# Mutating a minibinder against methionyl-tRNA formyltransferase

The target is methionyl-tRNA formyltransferase from unclassified Candidatus Dadabacteria.

Target sequence: MRILFAGTPEFAVPSLEVLCDSSHEVIGLLSKPDRPRGRSRKPVWPETKKIAAERGVPVFQPQDLKTPEFEETLKALSPDLIAVVAYGKMLPTAMLDAPPFGCVNVHASLLPSYRGAAPINWAIAKGEKKTGVTIMQIDEEMDTGDILVQKKVQIGDEETAEELSKRLSLEGAQLLLQTIDSIAKDEISPVKQDPAAATYAPLISRKDGRVNWSRNAEEIKNLVRAMTPWPCAHTTLGGKNLKILRALSGPGEGRPGEIVSLRGESLDVATGNGILQILSLQIEGGRKMDAPEFKRGKKDLREGQFMGTSGSSLYPD

Starting binder: MFLSFEDYYDLEDAFDRAYEKFGGVSYDDLWDLFDEFLEEYVDDGYDFDPEEFQDQLYEFIREKLR

A model of the two together, with the target as the first chain:
């Protein structure tokens, strides 16, 4: 099958590689343009573009998918199917209709659960033990197209959203290839999503990472895992913002937000039930540190001190 | 509308640059403005473009601070 692959970030790389190594022909990569990054504003290649260059796959980076120039390019490519993995642009109707086998997408949830921008983060934040990958047909509405294939995946107890994303990218790649093989053999049975079963994973905002110390330690650990690397679980200490980057949960008692132990390899903070054992953190103006390094460097740190206030008020809003 | 982890790194960079630029605004107040702008930006149906986002963010913050 002649495949136009649309994908931009690292999440899309395993799917591109698997298709390049398959019996199918990847006739082009469609990615977002190179983007200026950092203070130097030097252009950085999309991760998929690096792979396409190594594999000899033609690269197309249109700013606008609705121009006559791109329409001629798409017509000349004449793909059998368009595979979309984290491309980051809406596909116009003309593009959805162009390939005879349609457009397929890899979504990092068990649709119709967790439709939207942040399915991996919210699955972890909600304490899910399982999630998955869905291969679906793309229609004009976001994440509502027919389900082609799904695969369940277990979520590790300590796994972060970033780590799970890497695993789901690999699982999604294998499932995508299997689905395209089945489409080529006319062995696919699309299943309509049940709208009544839909749940949503909205775009993450910074306030979603704010720690409520009255919650139990397991819930706060899940927030830490879910919000890494952005916006991170965050609180305050001595009037400064503190990002919590890794933590465990364990037994123990204290007042919610109270630093109860400075001994050992963690910074231990009481919650509504149990102890959050902070392993890695970053205070405002500082760099990322492990807890032993942070405890050595912060000389005013003491047991009985509270997180989550500007030092004077009750717990956060 | 799927945002990659690379897109979230760009959001963090956009905030950091705004914080440096608007030195009279507290860290938490700037985050509240940022979250408000981000919600509006997504609701308006924009594809995320780091340069466009940054310029519109600055204009939003200026308007809120007047």
């Amino acid at each position: 099958m002649r495949i136009l692959f649309a994908g931009t970030p690292e999440f899309a790389v395993p799917s591109l590689e698997v298709l390049c190594d398959s019996s199918h022909e990847v006739i082009g990569l469609l990615s977002k343009p190179d983007r200026p990054r950092g203070r130097s504003r030097k252009p950085v290649w999309p991760e998929t573009k690096k792979i396409a260059a190594e594999r000899g796959v033609p690269v197309f980076q249109p700013q606008d998918l609705k121009t006559p120039e791109f329409e001629e390019t798409l017509k000349a490519l004449s793909p059998d199917l368009i595979a979309v993995v984290a491309y980051g642009k809406m596909l116009p109707t003309a593009m959805l209709d162009a390939p005879p086998f349609g457009c397929v997408n890899v979504h990092a949830s068990l649709l119709p659960s967790y439709r939207g921008a942040a399915p991996i983060n919210w699955a972890i934040a909600k304490g899910e033990k399982k999630t998955g990958v869905t291969i679906m047909q793309i229609d004009e509405e976001m994440d509502t197209g027919d389900i082609l294939v799904q695969k369940k995946v277990q979520i590790g107890d300590e796994e972060t959203a970033e780590e799970l994303s890497k695993r789901l990218s690999l699982e999604g790649a294998q499932l995508l290839l299997q689905t395209i093989d089945s489409i080529a053999k006319d062995e696919i049975s699309p299943v309509k999503q049940d709208p009544a079963a839909a749940t949503y994973a909205p775009l993450i905002s910074r306030k979603d990472g704010r720690v409520n110390w009255s919650r139990n330690a397991e819930e706060i650990k899940n927030l830490v895992r879910a919000m890494t690397p952005w916006p991170c679980a965050h609180t305050t200490l001595g009037g400064k913002n503190l990002k919590i980057l890794r933590a465990l949960s364990g037994p123990g008692e204290g007042r919610p937000g109270e630093i109860v132990s400075l001994r050992g390899e963690s910074l231990d903070v009481a919650t509504g039930n149990g102890i959050l054992q902070i392993l890695s953190l970053q205070i405002e103006g500082g760099r990322k540190m492990d807890a032993p390094e942070f405890k050595r460097g912060k000389k005013d740190l003491r047991e009985g001190q509270f997180m989550g206030t500007s030092g004077s008020s009750l717990y956060p809003d | 509308m799927f945002l990659s982890f690379e897109d979230y790194y760009d959001l963090e960079d956009a905030f950091d640059r705004a914080y440096e630029k608007f030195g009279g605004v507290s860290y938490d107040d700037l985050w509240d403005l940022f979250d408000e702008f981000l919600e509006e930006y997504v609701d308006d149906g924009y594809d995320f473009d780091p340069e466009e986002f940054q310029d519109q963010l600055y204009e939003f913050i200026r308007e809120k601070l007047r």

All structures and binding outcomes here are computed, not measured.

## Trial 1: S4N, E6Q, Y27F and E51R

Binder S4 and E6 touch target P9, and E6 hydrogen-bonds to the target's E10 backbone. Binder Y27 meets target N241 and E284, while E51 touches target P36 and pairs with R41. What do S4N, E6Q, Y27F and E51R do together?

They are predicted to be harmful, and the starting design remains the baseline. No reliable binding arrangement emerges. E51R may repel target R41, but the mutations' effects cannot be separated.

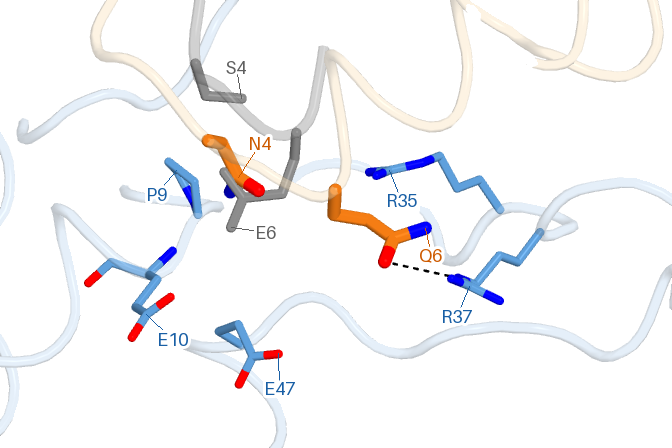
E6Q and S4N (old side chains gray, new orange) with target P9, E10, R35, R37 and E47 (blue). The close-ups each come from a single predicted structure, whose polar contacts are dashed; the text follows the consensus of the predictions, so the two can differ.

## Trial 2: F34L and D35Y

In the binder's second helix, F34 grazes target W230, and D35 hydrogen-bonds to the backbone of target R206 and K207. How do F34L and D35Y fare?

The pair comes out behind in the prediction and is dropped. Its placement is uncertain, possibly because tyrosine cannot replace a compact carboxylate against the target's backbone.

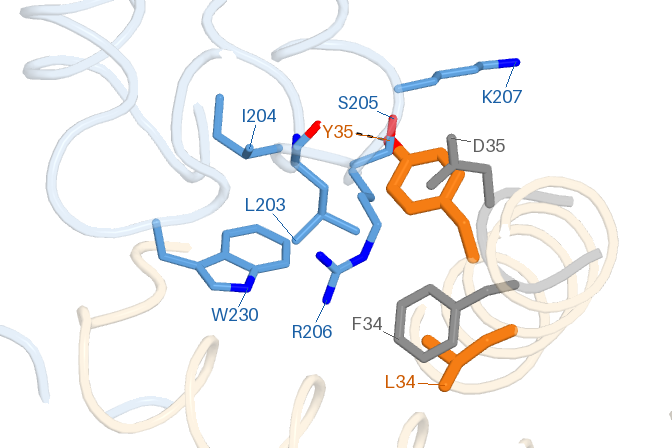
D35Y and F34L with target S205, R206, K207 and W230.

## Trial 3: Y8M, Q54E and D55E

Binder Y8, in the first helix, rests on target W230; Q54 and D55, in the third, have no lasting contacts. What follows from Y8M, Q54E and D55E?

The set is predicted to be helpful and joins the baseline. M8 still meets target W230, and neither glutamate finds a steady partner. Flexible methionine may fit better, though the contacts do not explain the gain.

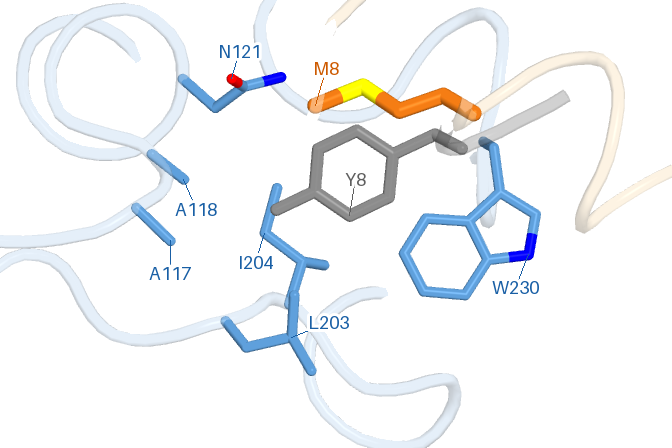
Y8M with target A117, N121, L203, I204 and W230.

## Trial 4: E12Q

In the binder's first helix, E12 forms a salt bridge with target K243. What happens when E12Q removes its charge?

The mutation is predicted to be harmless but no real improvement, so the baseline stands. Q12 hydrogen-bonds to target K243 and touches W230, while binder F2 gains target F11, P119 and I120. These contacts may offset the lost bridge.

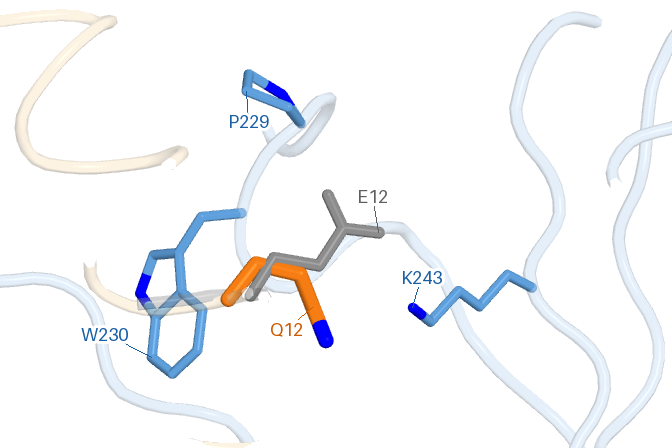
E12Q with target P229, W230 and K243.

## Trial 5: Y19A

Further along that helix, binder Y19 hydrogen-bonds to target E284. How does Y19A compare?

It falls behind in the prediction, and the baseline keeps tyrosine. Alanine makes no lasting contact. In this design, the lost bond may outweigh a new salt bridge between binder D47 and target K32.

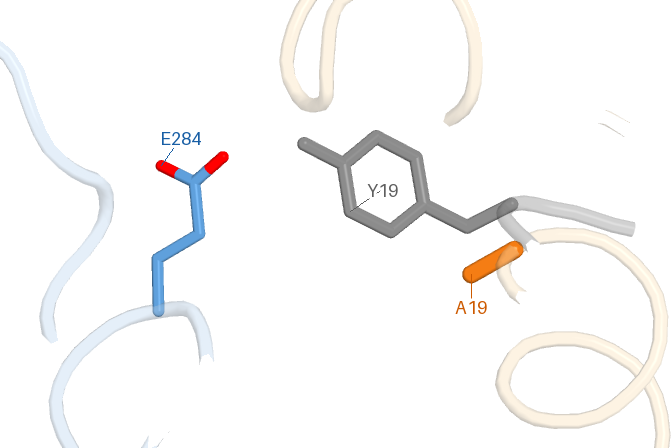
Y19A with target E284.

## Trial 6: F2E, V42A and Y46D

Binder loop residue F2 touches target A86, second-helix V42 touches target L203, and loop residue Y46 has no steady partner. What is the effect of F2E, V42A and Y46D?

They come out ahead in the prediction and are kept. E2 lies against target A117, A42 only brushes target L203, and D46 stays unpaired. Added negative charge may suit a site rich in arginine and lysine.

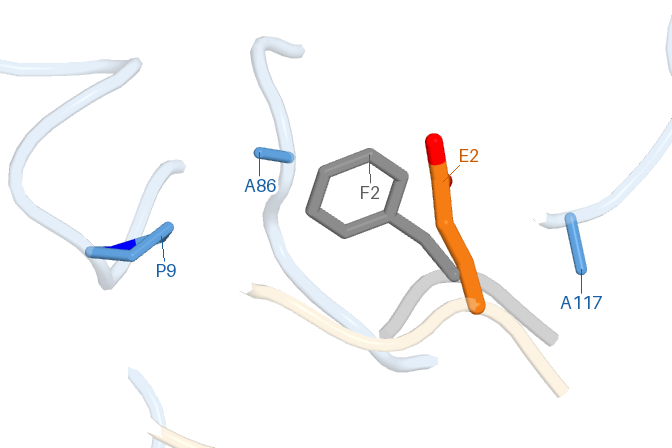
F2E with target P9, A86 and A117.

## Trial 7: D7S and L11M

In the binder's first helix, D7 forms a salt bridge with target R35, and L11 leans on target W230. Where do D7S and L11M leave the design?

It lands far behind in the prediction, so both are discarded. The complex cannot be modelled reliably. Serine gives up the charge pairing and methionine reshapes a hydrophobic contact; either could be responsible.

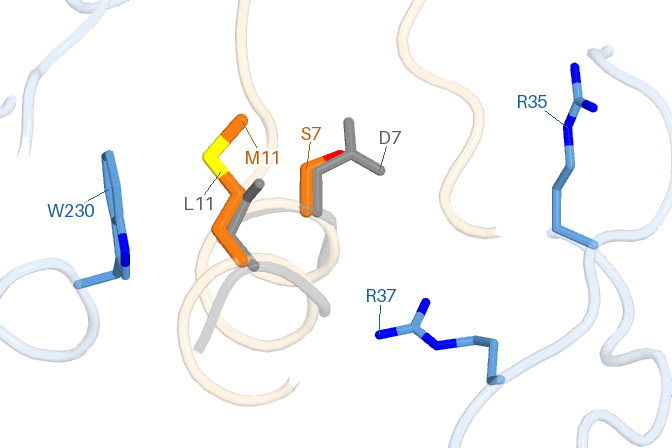
L11M and D7S with target R35, R37 and W230.

## Trial 8: E12Q and Y27S

Binder E12 still pairs with target K243, and second-helix Y27 lies against target N241 and E284. What comes of combining E12Q with Y27S?

The combination is predicted to be helpful and becomes the baseline. Q12 touches target W230, and S27 has no steady contact. Binder D16 takes over the bridge to target K243, while binder F15 and Y19 settle against target W230 and E284, respectively. Binder D28, L38 and F48 lose contacts. Since E12Q alone changes little, the gain plausibly comes from Y27S or the pairing, perhaps by letting the first helix reseat.

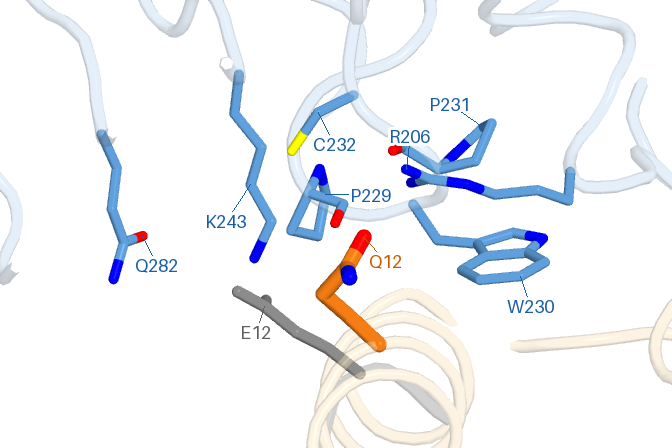
E12Q with target P229, W230, P231 and K243.

## Trial 9: L3Y, F5R and F48Q

Binder loop residue L3 touches target L203, and first-helix F5 nestles among target A161, E162, S165 and P229. In another binder loop, the F48 backbone hydrogen-bonds to target R35. How do L3Y, F5R and F48Q perform?

They are predicted to be very harmful and are not kept. No dependable bound structure results. A charged arginine in the phenylalanine's niche is a likely cause, though it is not tested alone.

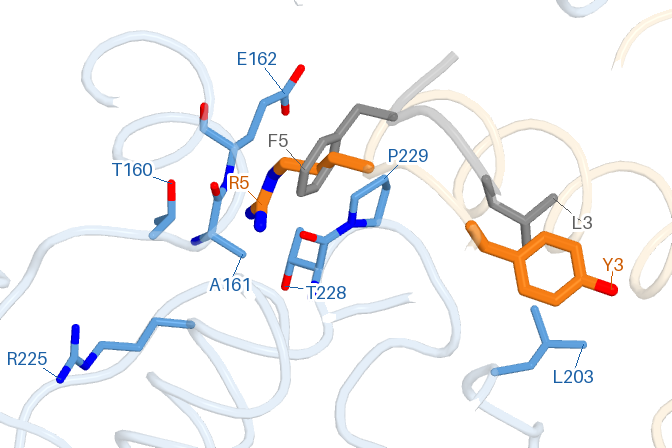
F5R and L3Y, overlaid on the earlier design's pose, with target A161, E162, L203 and P229.

## Trial 10: A14I and R17D

In the binder's first helix, A14 has no steady contact, and R17 sits near the similarly charged target R41. What do A14I and R17D bring?

The pair comes out ahead in the prediction and carries forward. I14 grazes target R41. Binder D17 and D13 form salt bridges with target R39, as does binder D47 with target R35. The charge reversal probably turns repulsion into attraction, although I14 may contribute.

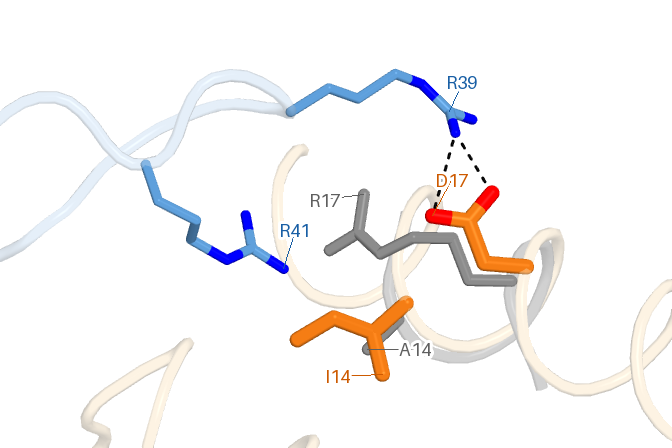
R17D and A14I with target R39 and R41.

## Trial 11: F15A

Binder F15, in the first helix, presses against target R206 and W230. What happens when F15A removes its ring?

This mutation is predicted to be helpful and enters the baseline. Alanine still reaches target W230, and binder L38 gains target S205. Binder D28 and W31 release target R210, and W31 also leaves target H234. Less bulk may let the helices sit more comfortably.

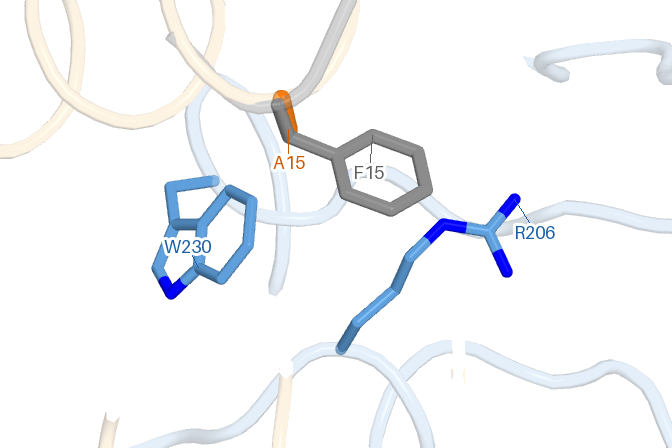
F15A with target R206 and W230.

## Trial 12: E6A

First-helix binder E6 hydrogen-bonds to the backbone of target E10, close to that residue's negative charge. How does E6A fare?

It comes out about level in the prediction, so E6 stays. Alanine only skims target R37. Losing the bond and relieving the repulsion may roughly cancel.

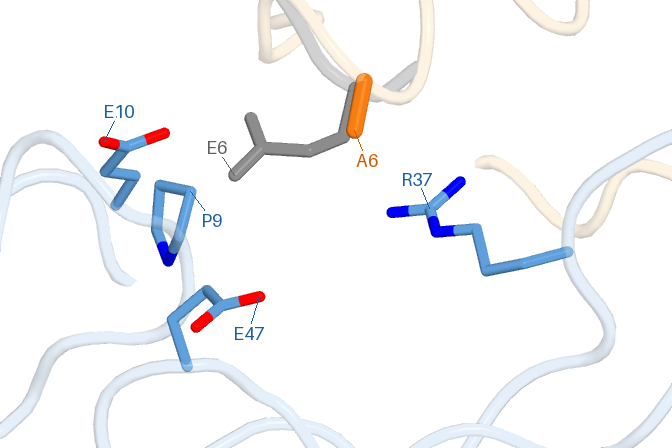
E6A with target P9, E10, R37 and E47.

## Trial 13: M1L, S4M and E51D

In the binder's opening loop, M1 touches target L203 and S4 touches target P9; third-helix E51 meets target P36. What results from M1L, S4M and E51D?

The prediction puts them far behind, leaving the baseline unchanged. The binder has no well-defined position. Methionine may be too large beside target P9, but the other mutations could also matter.

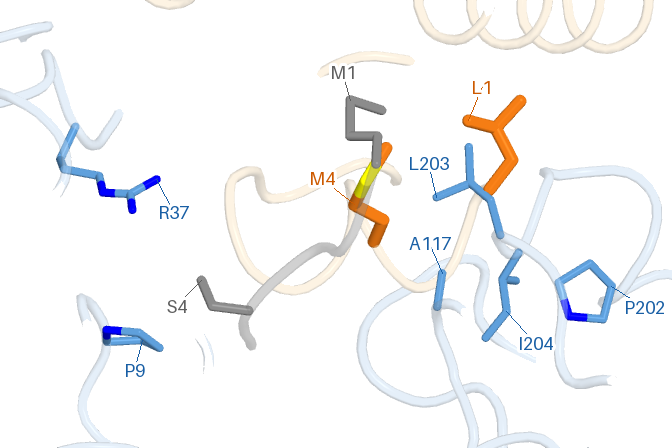
S4M and M1L, overlaid on the earlier design's pose, with target P9, R37, A117 and L203.

## Trial 14: Y19A, D29T, G45N and L65T

Binder Y19 touches and hydrogen-bonds to target E284. Binder D29 (second helix), G45 (loop) and L65 (third helix) lack lasting contacts. How do Y19A, D29T, G45N and L65T compare with the baseline?

Together they are predicted to be helpful, and all are kept. None of the new residues steadily contacts the target, but binder D46 gains a salt bridge with target K89. Y19A alone is predicted to be harmful in trial 5, so its companions or the changed baseline probably make the difference.

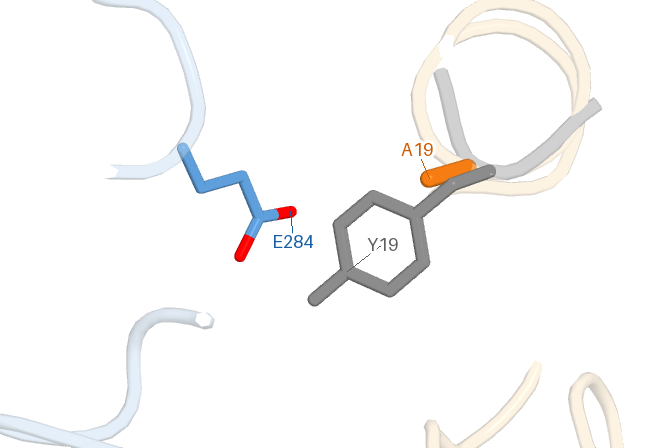
Y19A with target E284.

## The final design

Trial 14 gives the best design overall, far ahead of the start in the prediction and with a confidently modelled interface.

Final binder: MELSFEDMYDLQDIADDAAEKFGGVSSDTLWDLFDEFLEEYADDNDDFDPEEFEEQLYEFIREKTR

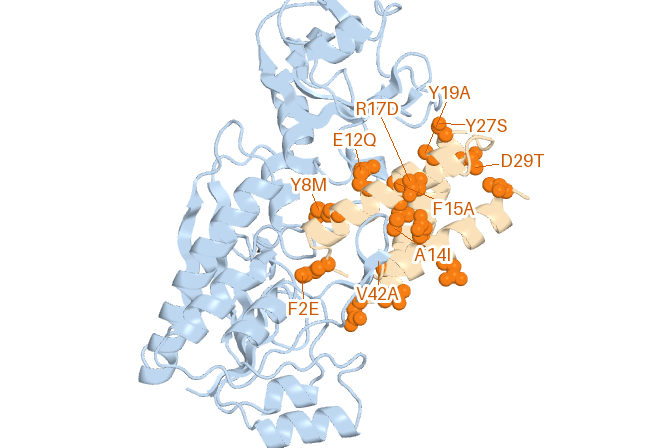
The final complex, with the target pale blue, the binder pale orange and side chains that differ from the start as orange spheres.

## What this target wants from a binder

The predictions favor a largely nonpolar patch around target W230, supplied by binder M8, L11, A15 and F34 along with neutral Q12. At position 15, small beats aromatic. Binder F5 and Y9 set aromatic rings against target E162 and P229, while hydrophobic M1, L3 and L38 cover target L203.

They also favor acidic side chains facing the target's basic ones. Binder D7 and D10 pair with target R37, D13 and D17 with R39, and D16 with K243. Binder D46, D47, D49 and E54 between them engage target K89, K32, R35 and R41. Binder D35 holds the target's backbone at R206 and K207.

The predictions argue against arginine at binder positions 5, 17 and 51, larger residues at position 4, and replacing D7 or D35. Each warning is an inference from mutations made in groups.